Mutations in a minibinder against the Elstera UPF0301 protein CHR90_04150

An arginine in a proline-containing loop is the most distinctive residue of this site on UPF0301 protein CHR90_04150 from Elstera. Beside it lie nonpolar side chains and a short helix bearing polar and acidic groups. The binder is a helical protein of 69 residues. All structures and binding outcomes here are predictions, with no experimental measurement behind them.

Target sequence: MSESQYLTGQFLIAMPQLTEKPFARSLIYLCAHNADGAMGLIVNQRAGTMKFQDVFSQLEVEAAADIGDARVHFGGPVEPRRGFVLHSTDRLEESSMIVAEDVALTSTIDILRAIAEGQGPRRAMLALGYAGWSAGQLDKEIQSNSWLSVEPDDALLFDADLDTKWHRAIAKLGVDITMLSSEAGHA

Starting binder: QSYYEEFFEFVEEFLEYLENGGEEESEEVAEIFLIILEFLGEIDKSELSEEEQEKVKSYKRRILELMFQ

This is the structural model for those sequences.
Amino acid sequence: MSESQYLTGQFLIAMPQLTEKPFARSLIYLCAHNADGAMGLIVNQRAGTMKFQDVFSQLEVEAAADIGDARVHFGGPVEPRRGFVLHSTDRLEESSMIVAEDVALTSTIDILRAIAEGQGPRRAMLALGYAGWSAGQLDKEIQSNSWLSVEPDDALLFDADLDTKWHRAIAKLGVDITMLSSEAGHA
Amino acid sequence: QSYYEEFFEFVEEFLEYLENGGEEESEEVAEIFLIILEFLGEIDKSELSEEEQEKVKSYKRRILELMFQ
């Protein structure tokens, strides 16, 4: 009911006891959380070996901007072939959903053309598929200690070093992972 | 003149299946999309006729359209 109960724009950190694939040791950026459910993108898992930059060689643009060596991410098991771009809000498309002051989500190809042409946004990641929760489901999973939340930061969200993201997100909380496992076992 | 003919036939059939309402919403389809895109991006254009080059461009566009609206 209150805005403080919804976690749109937060990281969700999979607790160690959550062993269900693909969510074990996942870090999720929560794009929407409301009375109807929730939607987020896994930000620390790869979809194959392709780099985000290599997607641009598939567009018919006159010149492609260099965006570095970020990988295409596995965003989650729902609609697993569907592309989503999480990005900074310095460039928006008509279809963009503003998630937070500095983060937007776009699922139309025009954002890829803008990036490839060097027209912004300055920060972006491409994910295939998403994580979804039905009404009340995420709230129950949080109450049962399946997830912790933490404020994101751009460096962690958009960093290409996926393998360390989960531990780095936990470090933002200032707690030891073994302590989290012990605490969860008492509920 | 190209040894890519069988690969292009596979890609064409695969994309037609998906575009015509094929129900393969799976991680495997997503992985296949990325594998195809990577392979198409690695082809030396000098190995292709102009018609084959247009097929490559069409396949890339069609895959991206299946991934995005």

In the starting model, binder residues Glu25, Val29, Ala30 and Phe33 surround that arginine, target Arg81. Binder Leu34 and Leu37 reach toward target Ala47, Met50 and Gln58, while Phe68, in helix 3, sits among target Gly83, Ile109, Leu112 and their neighbours. Each mutant alters the running best, initially this design.

1. The first mutant combines S26D, V29S, L37V and Q69N. Binder Ser26 grazes target Pro80, Val29 rests on Arg81, Leu37 on Met50 and Gln58, and Gln69 on Arg82. The takeaway is that predicted binding improves, and this becomes the running best. Ser29 hydrogen-bonds to target Arg81, and Val37 adds Asp54 to its partners, while Asp26 and Asn69 make little contact. Either gain could help, but no mutation is isolated.

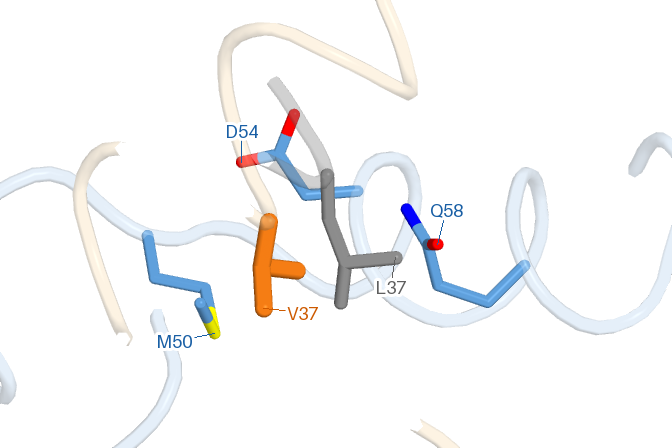
L37V beside target Met50, Asp54 and Gln58, with the old side chain gray, the new one orange and target residues blue. These views use one predicted model apiece and draw its polar contacts as dashes; a bond that most other predictions lack is treated as absent in the text.

2. E25R reverses the charge of a binder loop residue that now only brushes target Pro77, Val78 and Pro80. For this mutant, the computed strength of binding shrinks, so Glu25 stays. Arg25 finds no steady partner. The contacts do not explain the loss, though a positive charge near target Arg81 may be unfavorable.

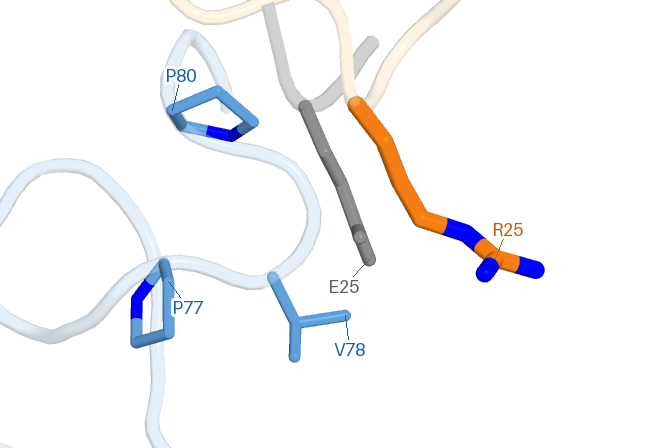
E25R near target Pro77, Val78 and Pro80.

3. F33R and V37S alter helix 2, where binder Phe33 lies against target Arg81 and Val37 against Met50, Asp54 and Gln58. The net result is much poorer predicted binding, and both are dropped. The model cannot place the binder reliably. Facing one arginine with another and removing nonpolar cover from target Met50 are both plausible causes.

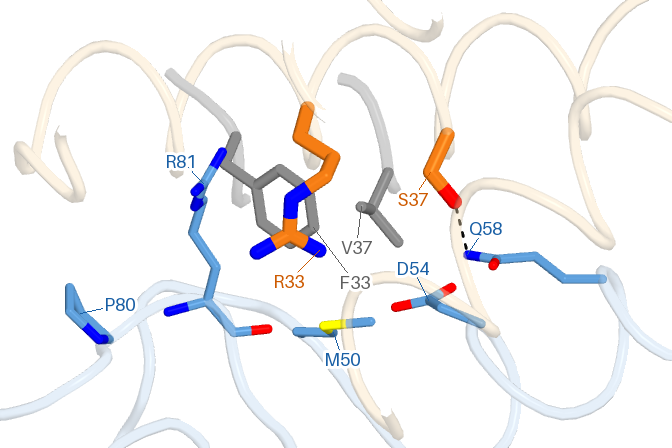
V37S and F33R with target Met50, Asp54, Gln58, Pro80 and Arg81.

4. F33N puts a small amide in place of the binder ring that meets target Arg81. This mutation impairs modelled binding and is not kept. Asn33 still touches the arginine, but binder Val37 loses its packing with target Gln58, and Lys60 a hydrogen bond to Ser57. A broad aromatic face probably supports the long, flat-tipped arginine side chain better.

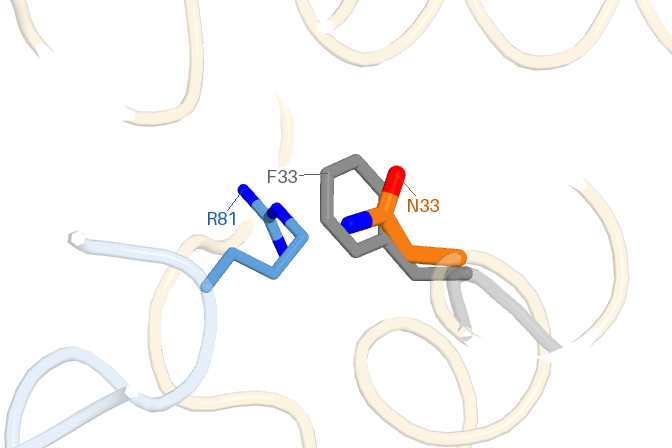
F33N next to target Arg81.

5. E25W, L64V, M67E and F68H come together. Binder Glu25 skims the target loop, Leu64 meets Gln58 and Leu59, and Phe68 occupies the pocket around Ile109 and Leu112. Binder Met67 touches target Val55 and forms a main-chain hydrogen bond with Gly83. Here predicted binding deteriorates sharply, and the running best stands. No dependable complex emerges. Smaller or more polar residues along helix 3 likely suit this greasy surface poorly, although Trp25 could also contribute.

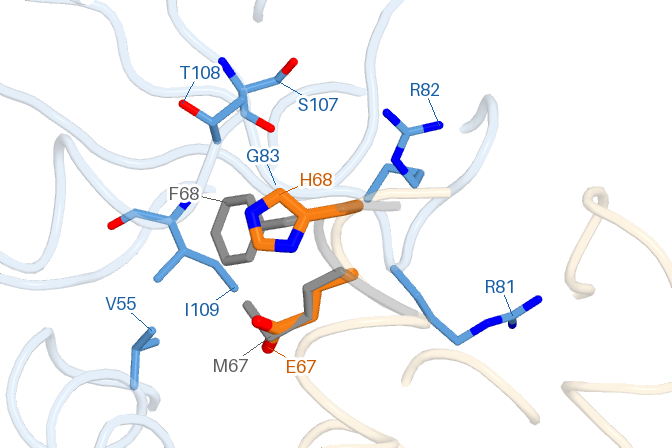
F68H and M67E, laid onto the earlier design's pose, near target Val55, Arg82, Gly83 and Ile109.

6. This mutant carries F33Q, L34H, K60S and F68H. Binder Phe33 contacts target Arg81, Leu34 contacts Ala47 and Met50, and Phe68 fills its pocket; Lys60 hydrogen-bonds to target Ser57 and pairs with Glu60. The expected strength of binding falls steeply, and nothing is retained. The binder's placement is again uncertain, perhaps because nonpolar contacts and a salt bridge are disturbed at once.

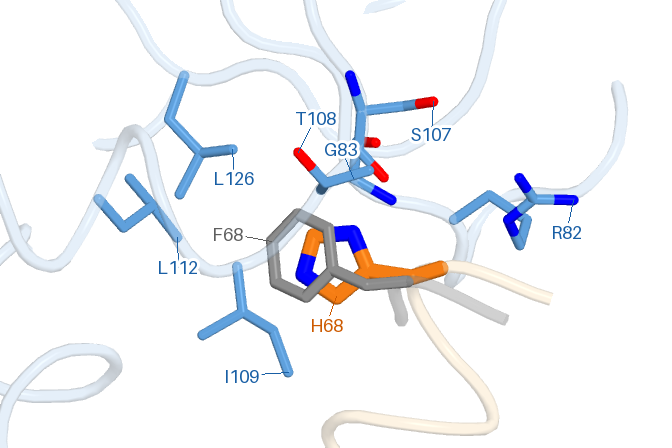
F68H, laid onto the earlier design's pose, among target Gly83, Thr108, Ile109, Leu112 and Leu126.

7. E23L, F33M, K60R and L66I are combined. Binder Glu23 and Leu66 lie at the fringe of target Arg81, Phe33 rests on it, and Lys60 engages Ser57, Gln58 and Glu60. The upshot is poorer predicted binding, so the set is discarded. Leu23 forms a backbone hydrogen bond with target Arg81, and Met33 and Ile66 both touch it, but Arg60 keeps only the Gln58 contact. Losing the ring at 33 or the polar links at 60 could account for the decline.

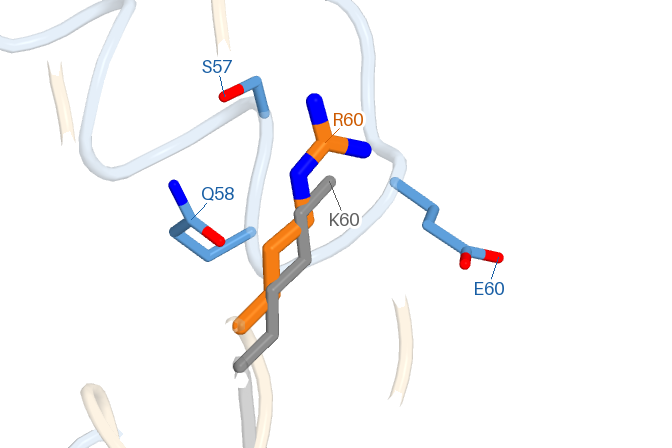
K60R beside target Ser57, Gln58 and Glu60.

8. L34Y enlarges a helix 2 residue of the binder that contacts target Ala47 and Met50. The mutation improves modelled binding and joins the running best. Tyr34 keeps both partners, reaches target Phe74 and Leu128, and hydrogen-bonds to the backbone of Pro80. Tyrosine seems to fit because its ring fills nonpolar space while its hydroxyl can satisfy the loop's main chain.

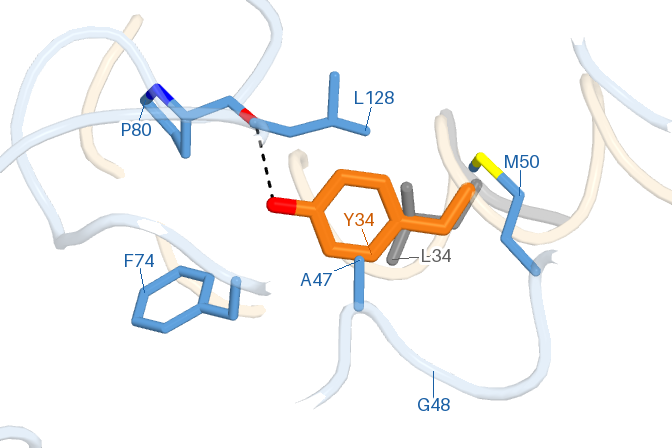
L34Y among target Ala47, Met50, Phe74, Pro80 and Leu128.

9. E38V is paired with K60R. Binder Glu38 hydrogen-bonds to target Thr49 but sits close to the like-charged Asp54, and Lys60 contacts Ser57, Gln58 and Glu60. The takeaway is that predicted binding improves, and both mutations are carried forward. Val38 nestles against target Met50 and Asp54. Arg60 this time preserves the salt bridge and the hydrogen bond to the Ser57 backbone. Relief of charge repulsion is a likely reason, though neither mutation is tested alone.

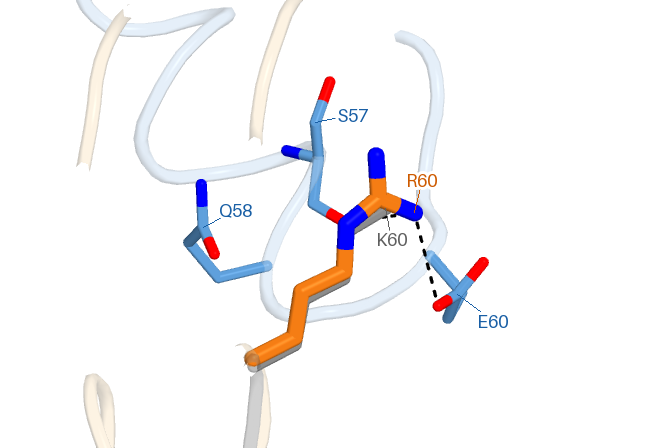
K60R with target Ser57, Gln58 and Glu60.

10. The next mutant has L18F, F33Y, E42R and I63E. Binder Leu18 and Phe33 flank target Arg81, Glu42 lies near the acidic Asp54, and Ile63 leans on Gln58. Its computed strength of binding shrinks, and it is set aside. Both new rings still touch target Arg81, and Arg42 gains a salt bridge with Asp54. However, Glu63 largely withdraws from target Gln58, and binder Tyr34 loses Phe74 and Pro80. These losses may outweigh the new charge pair.

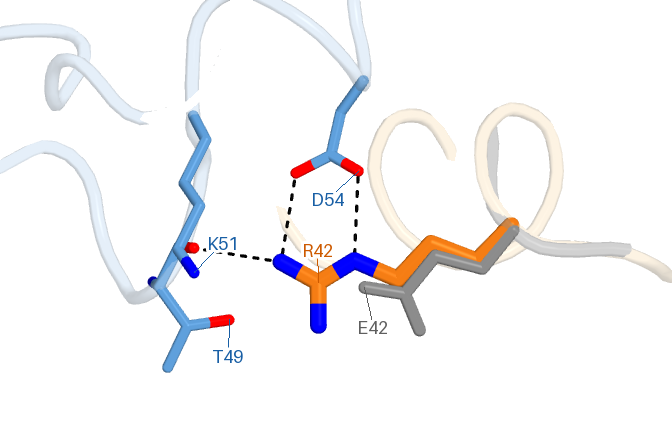
E42R near target Thr49, Lys51 and Asp54.

11. E25Q, V37K, G41S and L64I are introduced together. Binder Glu25 skirts the target loop, Val37 covers Met50, Asp54 and Gln58, Gly41 makes a backbone hydrogen bond to Ser57, and Leu64 meets Gln58 and Leu59. The net result is far poorer predicted binding, leaving the running best unchanged. No reliable binding geometry is found. Added bulk at 37 and 41 may crowd the target helix, but the cause is unresolved.

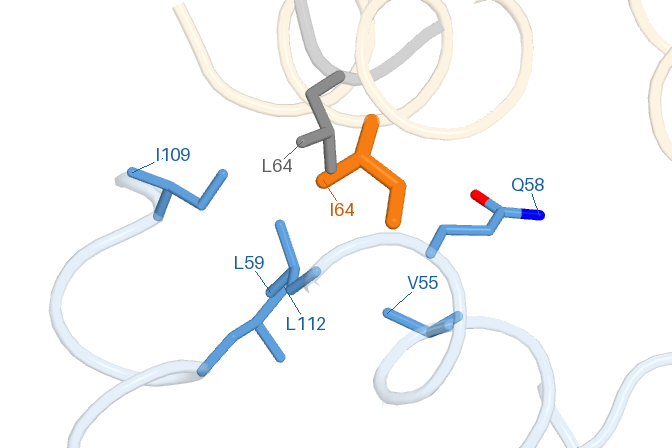
L64I near target Val55, Gln58, Leu59, Ile109 and Leu112.

12. Y34K accompanies L66Y. Binder Tyr34 spans target Ala47, Met50, Phe74, Pro80 and Leu128, whereas Leu66 only grazes Arg81 and Arg82. The pair impairs modelled binding and is not adopted. Lys34 retains target Ala47, Met50 and Leu128 but gives up Phe74 and Pro80, including the hydrogen bond. Tyr66 hydrogen-bonds to target Arg81, apparently too little to offset the missing ring at 34.

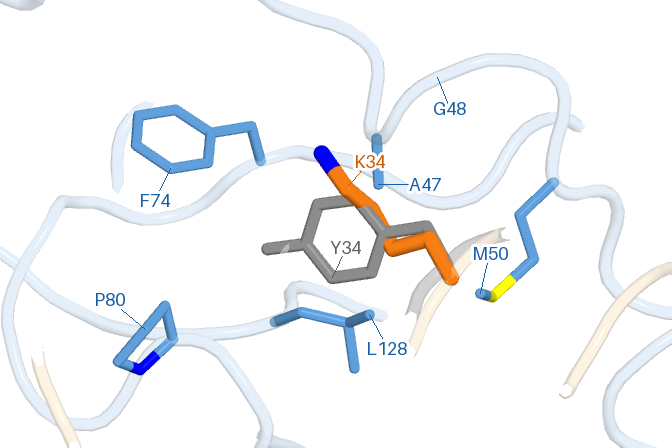
Y34K among target Ala47, Met50, Phe74, Pro80 and Leu128.

13. R60Y replaces the binder arginine that touches target Gln58, hydrogen-bonds to the Ser57 backbone and forms a salt bridge with Glu60. Here predicted binding deteriorates, so Arg60 remains. Tyr60 lies against the same target residues but makes neither polar bond. This position probably needs a long, positively charged hydrogen-bond donor more than it needs bulk.

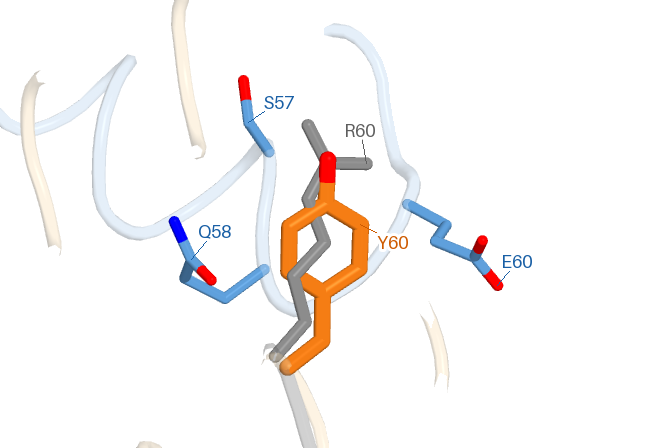
R60Y beside target Ser57, Gln58 and Glu60.

14. E24D and L66I are both conservative mutations. Binder Glu24 forms a salt bridge with target Arg81 while lying near the acidic Glu79, and Leu66 is at the rim of the interface. For this mutant, the expected strength of binding persists at about the same level, and the running best is kept. Asp24 trades both charge interactions for a backbone hydrogen bond with target Arg81, which Ile66 also contacts. The gains and losses may simply cancel.

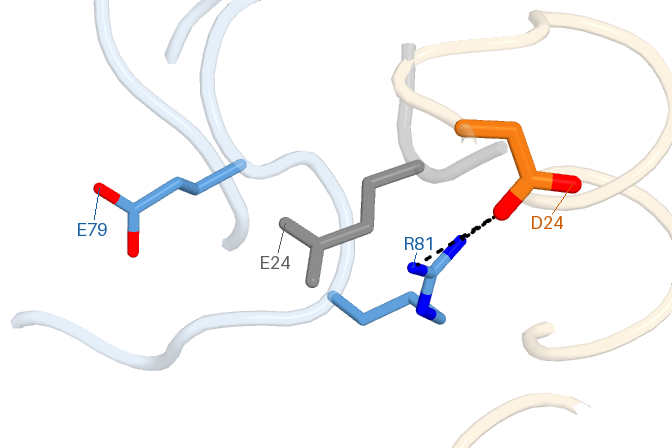
E24D near target Glu79 and Arg81.

15. L18V, E25D, F33Q and I63F are combined. Binder Leu18 and Phe33 contact target Arg81, Glu25 brushes the loop preceding it, and Ile63 touches Gln58. The upshot is much poorer predicted binding, and the mutant is dropped. Val18 still meets target Arg81, while Asp25 and Gln33 hydrogen-bond to the backbone of Glu79 and Arg81, respectively. Yet Phe63 has no steady partner, and binder Tyr34 loses its packing with target Phe74 and Pro80. The added hydrogen bonds seem a poor exchange for that packing.

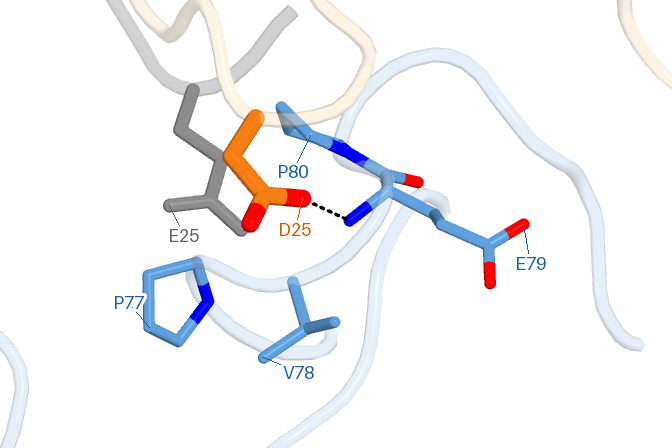
E25D near target Pro77, Val78, Glu79 and Pro80.

The best design overall is mutant 9, which carries S26D, V29S, L34Y, L37V, E38V, K60R and Q69N. It is predicted to bind far better than the starting design, and its interface is modelled with confidence.

Final binder: QSYYEEFFEFVEEFLEYLENGGEEEDEESAEIFYIIVVFLGEIDKSELSEEEQEKVKSYRRRILELMFN

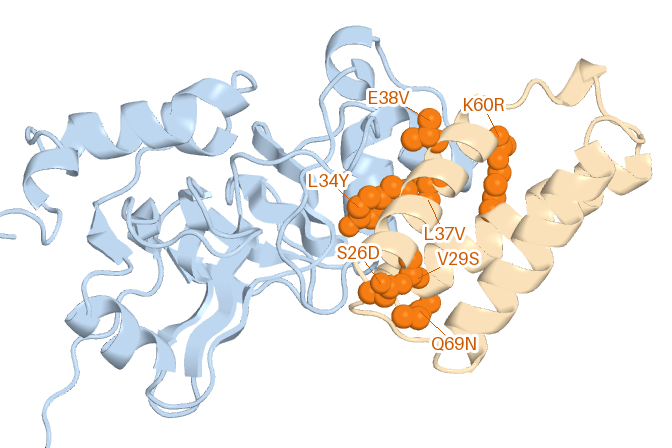
The whole final complex, with the target pale blue, the binder pale orange and side chains that differ from the start as orange spheres.

Against this target, the predictions favor phenylalanine at binder position 33, alongside target Arg81, and tyrosine at 34, linking the nonpolar patch around Met50 and Phe74 to the Pro80 backbone. Along the target helix, they favor compact nonpolar residues at binder 37 and 38, with glycine retained at 41, and arginine or lysine at 60 to reach target Ser57 and Glu60. Binder Ile63, Leu64, Met67 and Phe68 supply nonpolar packing from helix 3, with Phe68 in the pocket by target Ile109 and Leu112. Support for 37, 38, 41 and these last four positions comes only from combined mutations.

The predictions disfavor asparagine at binder 33, arginine at 25, tyrosine at 60 and, less certainly, polar replacements in the nonpolar patches or an acid at 38 beside target Asp54. New hydrogen bonds or salt bridges at the rim are not expected to help when the packing around binder Tyr34 is lost with them.